# Antibody substitutions against a DUF1828 protein

The target is a DUF1828 domain-containing protein from *Lentilactobacillus raoultii*.

Target sequence, possibly a single domain, with residues cited without a prefix: MDSLKKSANEFNKNSFSFSNINQNDVRIDTPFYDRHNEAIVLYASEVNQKICLTDGGYILDDLEADGMLITQSREKLKILTEQLKAYSVKLNATTQELYIEIDIDSYPVKQNLLIQAMLFANDMFMLPK

Starting Fv, numbered sequentially along its heavy (H:) and light (L:) chains: VH: QVQLVQSGAEVKKPGASVKLSCKASGFTFSRNAISWVRQAPGQGLEWMGEIVPNLGLTNYAQKFQGRVTITADTSTSTAYMELSSLRSEDTAVYYCARLQKVKQRKGFPRIVAYLDSWGQGTLVTVSS VL: DIQMTQSPSSLSASVGDKVTITCHASQGIFKSLAWYQQKPGKAPKPLIYAASNLQSGVPSRFSGGGSGADYTLTISSLQPEDFATYYCQQHIFETMTFGQGTKVEIK

Folding the sequences together gives this model.
Amino acid sequence: MDSLKKSANEFNKNSFSFSNINQNDVRIDTPFYDRHNEAIVLYASEVNQKICLTDGGYILDDLEADGMLITQSREKLKILTEQLKAYSVKLNATTQELYIEIDIDSYPVKQNLLIQAMLFANDMFMLPK
Amino acid sequence: QVQLVQSGAEVKKPGASVKLSCKASGFTFSRNAISWVRQAPGQGLEWMGEIVPNLGLTNYAQKFQGRVTITADTSTSTAYMELSSLRSEDTAVYYCARLQKVKQRKGFPRIVAYLDSWGQGTLVTVSS
Amino acid sequence: DIQMTQSPSSLSASVGDKVTITCHASQGIFKSLAWYQQKPGKAPKPLIYAASNLQSGVPSRFSGGGSGADYTLTISSLQPEDFATYYCQQHIFETMTFGQGTKVEIK
């Protein structure tokens, strides 16, 4: 049991990484993977103690590249947006961006919610086209 | 060749409504957001709102919430903007423009959007 | 809404001058910033998208930069056709806003 806890703690400690893109924008590499076995990446911006977290529009764009056109179907868009409400995550249907606006105190929880939203959207690939 | 052709100039009295049209050609109208932007004489550009035509999803600037209605008819590839309760300060040129999505290739790999093609503008004059 | 503040409101310059226009957003906008040029009586014309990418057909003397909340448009050597009004614009999330404009006039 102690080796299990130690291994899990070391993984969690080392699995998120943060890279400054510029003075205000950060890339966050997560230990979560999409259906391509590629890491889920987030982007964060902090100005005046407001934090915006976004996938940059990646997940829906990636689905579209493989023929899953969620924002072109009322049914699929409804499925996505209803689940996004459970995560407090918003969708810009024009840019296909998944995002959440947060303050610094709620950042770790809201980051996890955005990751969950991205994984849910990624898994919608299994829906009928 | 992307084209957005707008309806002709309008003269209205205060309190009336105006409905402008924007006919699109040269791109897939149903999948591209259309924005409406106005410019009063000697003033800057002011975004009014946008629509995603195939789903009818709209976003409005807070200033115009309650007075503006943006619609689209995908069968005619035409977007419409209706502004109600007109006042003299609504005298402006009204543009429609296509919102183009791009994936950044350098630096910050993110989908961004901008207004890549603009209609010729429609002058609306509100006077007693 | 995200507020966009341009500086300066106007400037006078000579052909061949280097011109820099700045745009400040009230929060971070992830480089979702465009620059437009507008001449009297005409619709605006895109110059720069995604903060630094030139629109097709735009001369290389135009360049854009910045990140977070602060962005710039630079014209390295003004030409006679560059005397116009310039607007920055953000489109992040569900909103779009323009800066108030910068008029570039001949000195």

Every structure and binding outcome here is computed, and none has been measured.

## Candidate 1

The starting design, our first template, receives H:R31S and L:F30Y. H:R31 rests against Q72, while L:F30 covers a strand surface formed by Y43, A44, S45, C52 and T54.

This candidate is expected to be a much weaker binder, and is set aside. It has no reliable docking position. The added hydroxyl may fit poorly against the strands, but shortening H:R31 could also be responsible.

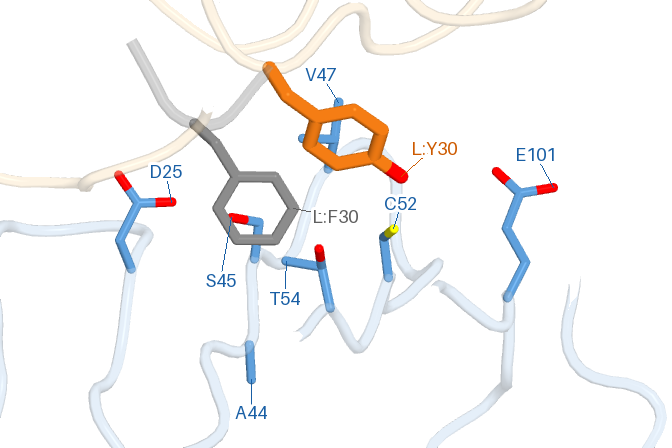
L:F30Y beside S45, C52 and T54, with the old side chain gray, the new one orange and target residues blue. Only one of the repeated predictions is pictured each time, with dashes for its possible hydrogen bonds; the text counts only contacts that most of the models share.

## Candidate 2

Next come H:F108Y, L:G28S and L:F93L. H:F108 lies against I21 and Y43, and L:G28 grazes S45 and V47. L:F93 contacts C52, E97 and Y99, with its backbone hydrogen-bonded to N92.

A far weaker binder is expected, so the template stays. The complex is too uncertain to read. Leucine may not replace the broad face of L:F93, though any of the three substitutions could be at fault.

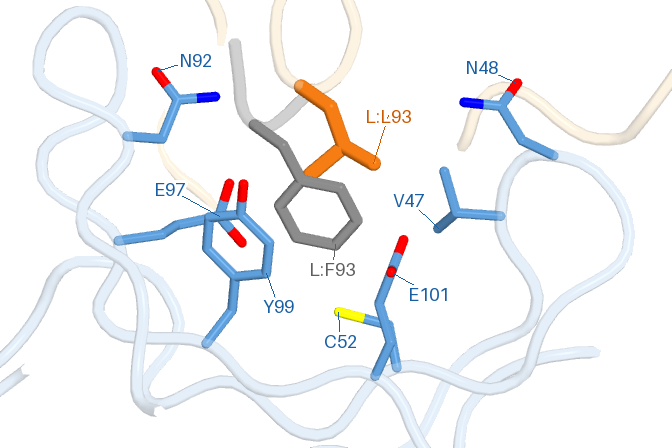
L:F93L near C52, N92, E97 and Y99.

## Candidate 3

H:L55Q is paired with L:H91E. H:L55 leans on R74 and hydrogen-bonds to it through the backbone; L:H91 touches T94.

The pair is expected to make a weaker binder and is dropped. H:Q55 now contacts Q72 and bonds to its backbone, while L:E91 bonds to N92. These polar links, costly to strip of water, probably fail to repay the lost contacts with R74 and T94.

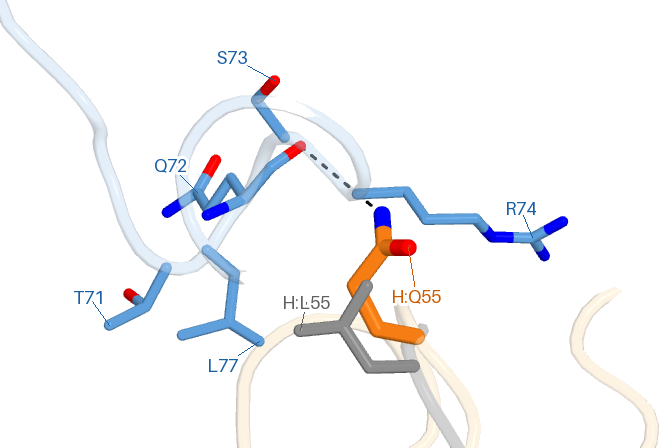
H:L55Q near Q72, S73 and R74.

## Candidate 4

Here H:I111V accompanies L:F93G. H:I111 makes a backbone-to-backbone hydrogen bond with G56 and nestles against G57, D61 and T95. The L:F93 ring sits by C52 and Y99.

We expect a much weaker binder, and keep the template. No dependable binding mode emerges. Both substitutions remove nonpolar surface, and glycine may also loosen CDR-L3.

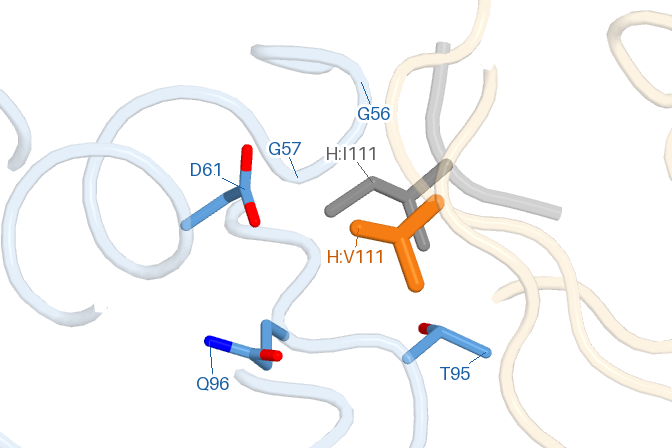
H:I111V beside G56, G57, D61 and T95.

## Candidate 5

This candidate carries H:N54D and H:L99Y. H:N54 hydrogen-bonds to Q72, and H:L99 rests on T94.

It is expected to be about as strong a binder as the template, which remains in place. H:Y99 still meets T94, but H:D54 only brushes Q72. Nearby, H:L55 gains contact with T71 and loses its backbone bond to R74. The Q72 hydrogen bond looks dispensable, unless the tyrosine compensates.

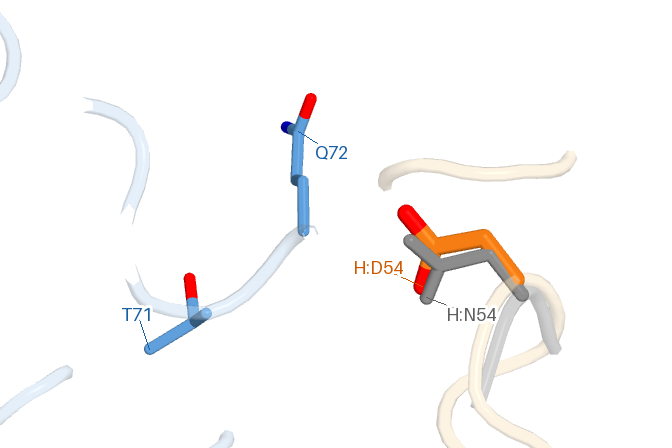
H:N54D near T71 and Q72.

## Candidate 6

Two glycines change, through H:G56E and L:G28Q. H:G56 has no consistent target contact, while L:G28 skims S45 and V47.

The expectation is a far weaker binder, and neither substitution is kept. The Fv cannot be placed with confidence. The sparse original contacts explain little, though either loop might need glycine's small size or backbone freedom.

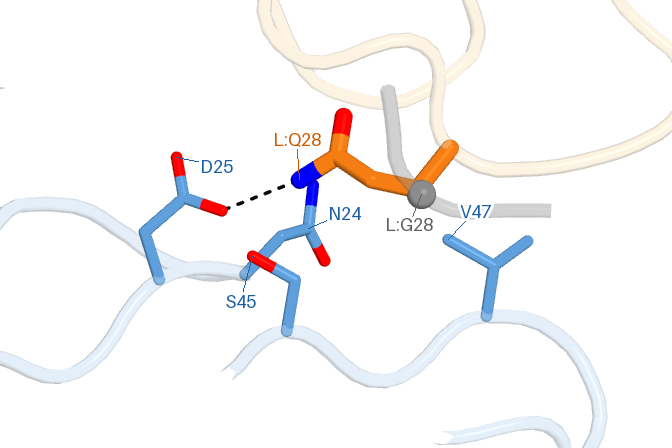
L:G28Q near N24, D25, S45 and V47.

## Candidate 7

H:N54Q lengthens the residue bonded to Q72, and L:G28D puts an acid where glycine just reaches S45 and V47.

This too is expected to be a much weaker binder, with no trustworthy pose, and is discarded. Serine, glutamine and aspartate at L:28 have all accompanied this result. That suggests a need for glycine, although none was tested alone.

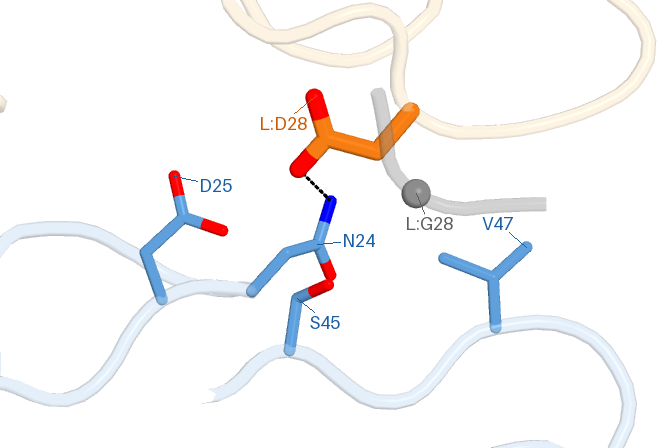
L:G28D near N24, D25, S45 and V47.

## Candidate 8

H:K101R alters a residue lying against T94, while L:F93G removes the ring that contacts C52, E97 and Y99.

The template holds, as a far weaker binder is expected. Again the docking is unresolved. With different partners, each replacement of L:F93 has fared this way, making loss of the ring the likelier cause.

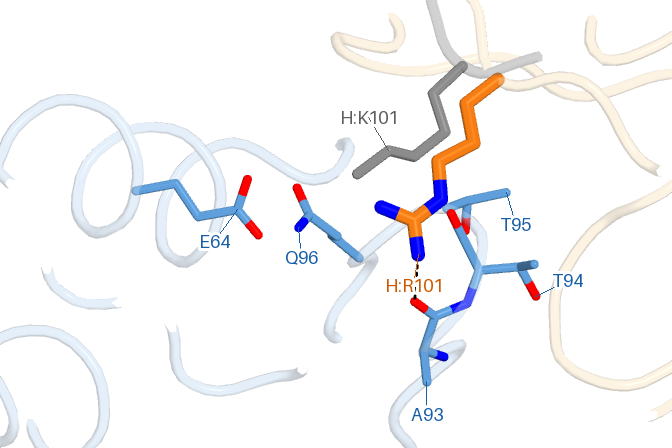
H:K101R near E64, T94, T95 and Q96.

## Candidate 9

The substitutions are H:R31K and L:I92T. H:R31 contacts Q72, and L:I92 lies at the very edge of N92.

This candidate is expected to be a stronger binder and becomes the template. H:K31 makes no lasting contact, and L:T92 only grazes N92 and E97. The contacts do not explain the gain; threonine may simply suit a solvent-facing loop position.

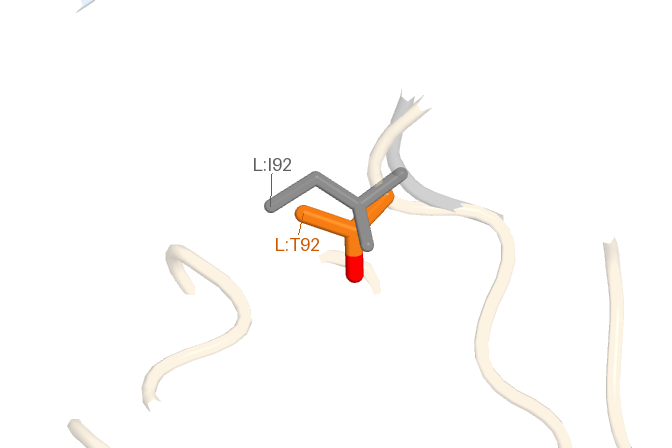
L:I92T, with no target residue close enough to be drawn.

## Candidate 10

H:I111V and L:T92S each remove a methyl group. H:I111 fits against G57, D61 and T95, while L:T92 lightly meets N92 and E97.

A weaker binder is expected, so both are dropped. H:V111 retains the G56 backbone bond and T95 contact but loses G57 and D61. L:S92 brushes only N92, and H:F108 loses its contact with D25. Valine seems too short here, though serine may contribute.

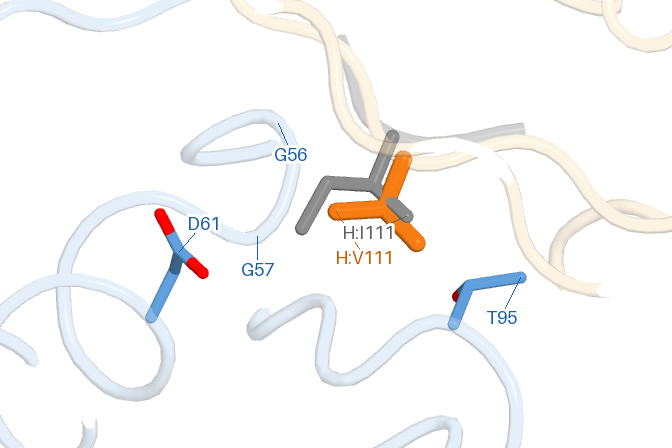
H:I111V beside G56, G57, D61 and T95.

## Candidate 11

Now H:L55V, H:K101R and H:I111V are combined. In this template H:L55 contacts Q72 and R74, H:K101 skirts T94, T95 and Q96, and H:I111 fills the space by G57, D61 and T95.

The result is expected to be a weaker binder and goes no further. H:V55 adds S73 and L77, although H:L57 loses L77. H:R101 settles against T94 through Q96 and forms a salt bridge with E64. H:V111 keeps the G56 bond and G57 contact but loses D61 and T95, which plausibly outweighs those gains.

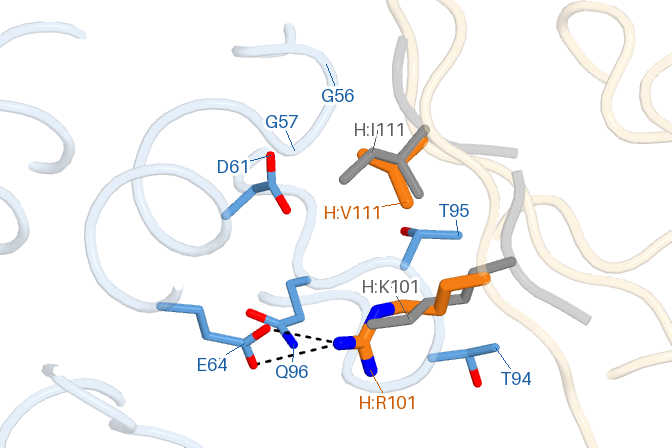
H:I111V and H:K101R near G57, D61, E64 and T95.

## Candidate 12

This candidate introduces H:K103R, H:F108Y and L:F30I. H:K103 lies against D61 and forms a salt bridge with it. H:F108 contacts I21, D25 and Y43, and L:F30 spans Y43 through S45, C52 and T54.

A stronger binder is expected, and all three pass into the template. H:R103 preserves the salt bridge, H:Y108 keeps the same neighbours, and L:I30 contacts just S45 and C52. L:S67 trades contact with N22 for a hydrogen bond to N24. Arginine may engage D61 better, or the compact isoleucine may let the light chain settle; their effects cannot be separated.

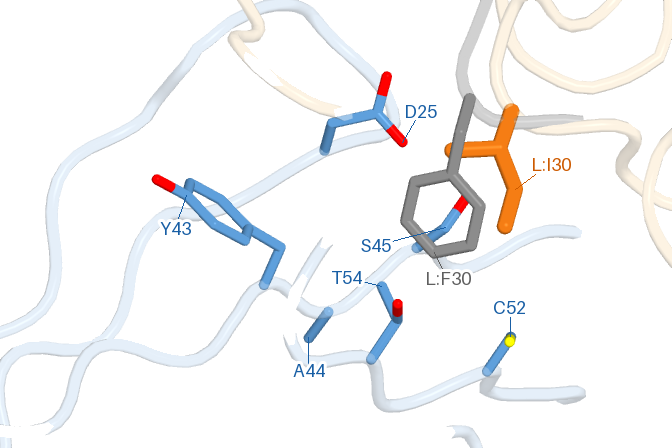
L:F30I near Y43, S45, C52 and T54.

## Candidate 13

H:I111L moves a side-chain branch beside G57, D61 and T95. L:Q27E changes a glutamine that hydrogen-bonds to E101.

This is expected to be a much weaker binder, leaving the template unchanged. No credible complex is found. Glutamate could repel E101, and leucine may fit poorly where isoleucine sat.

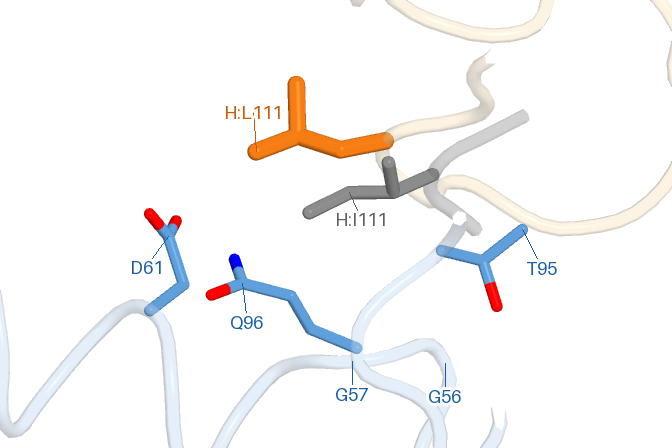
H:I111L beside G56, G57, D61 and T95.

## Candidate 14

H:N54A trims a residue now only skimming T71 and Q72. H:Y108F restores phenylalanine against I21, D25 and Y43.

The candidate is expected to be a stronger binder, and both substitutions are kept. H:A54 grazes Q72, while H:F108 retains the same partners. The contacts offer no clear reason, though shedding underused polar groups may make burial cheaper.

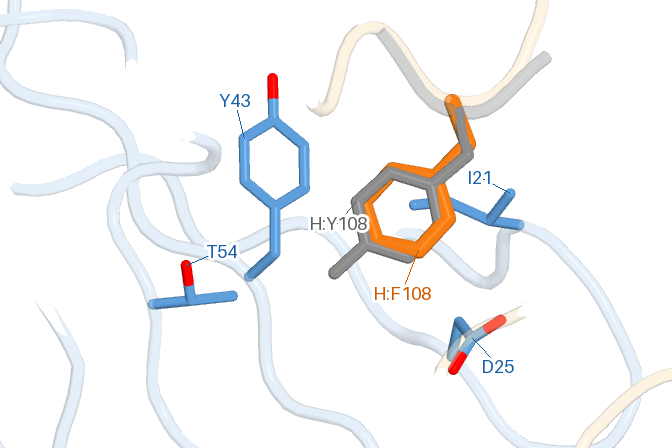
H:Y108F near I21, D25 and Y43.

## The resulting design

Candidate 14 is the best overall. It carries H:R31K, H:N54A, H:K103R, L:F30I and L:I92T, has a confidently modelled interface, and is expected to be a much stronger binder than the start.

Final sequence: VH: QVQLVQSGAEVKKPGASVKLSCKASGFTFSKNAISWVRQAPGQGLEWMGEIVPALGLTNYAQKFQGRVTITADTSTSTAYMELSSLRSEDTAVYYCARLQKVRQRKGFPRIVAYLDSWGQGTLVTVSS VL: DIQMTQSPSSLSASVGDKVTITCHASQGIIKSLAWYQQKPGKAPKPLIYAASNLQSGVPSRFSGGGSGADYTLTISSLQPEDFATYYCQQHTFETMTFGQGTKVEIK

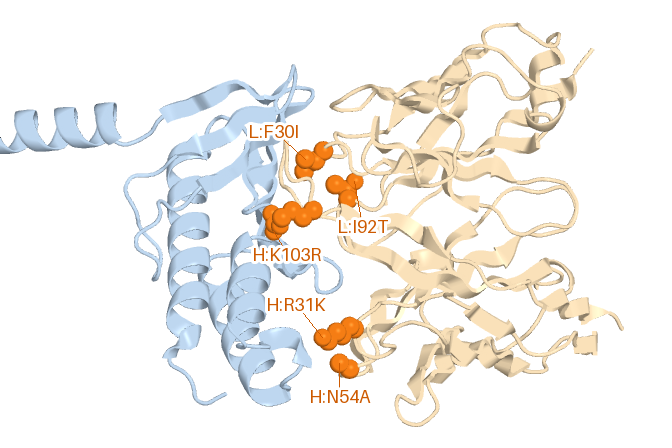
The final complex, with the target pale blue, the binder pale orange and side chains that differ from the start as orange spheres.

## What this target wants

The predictions favor an interface built around CDR-H3. Isoleucine at H:111 fits against G57, D61 and T95 while its backbone bonds to G56. Positive side chains at H:103 and H:110 pair with D61 and E97. An aromatic ring at H:108, with H:P109, covers the Y43 region.

On the light chain, they favor phenylalanine at L:93 against C52 and Y99, a nonpolar residue at L:30 over S45 and C52, and glycine at L:28. Toward the edges, H:L55 lies along Q72 to R74, and H:E50 and H:L99 meet T94. The original Q72 contacts from H:31 and H:54 appear optional.

The changes to avoid are replacing H:I111, removing the L:F93 ring, giving L:28 a side chain and, more tentatively, placing an acid near E101. Extra hydrogen bonds or salt bridges did not ensure stronger predicted binding when close packing was lost. Because substitutions always came in groups, each preference remains an inference.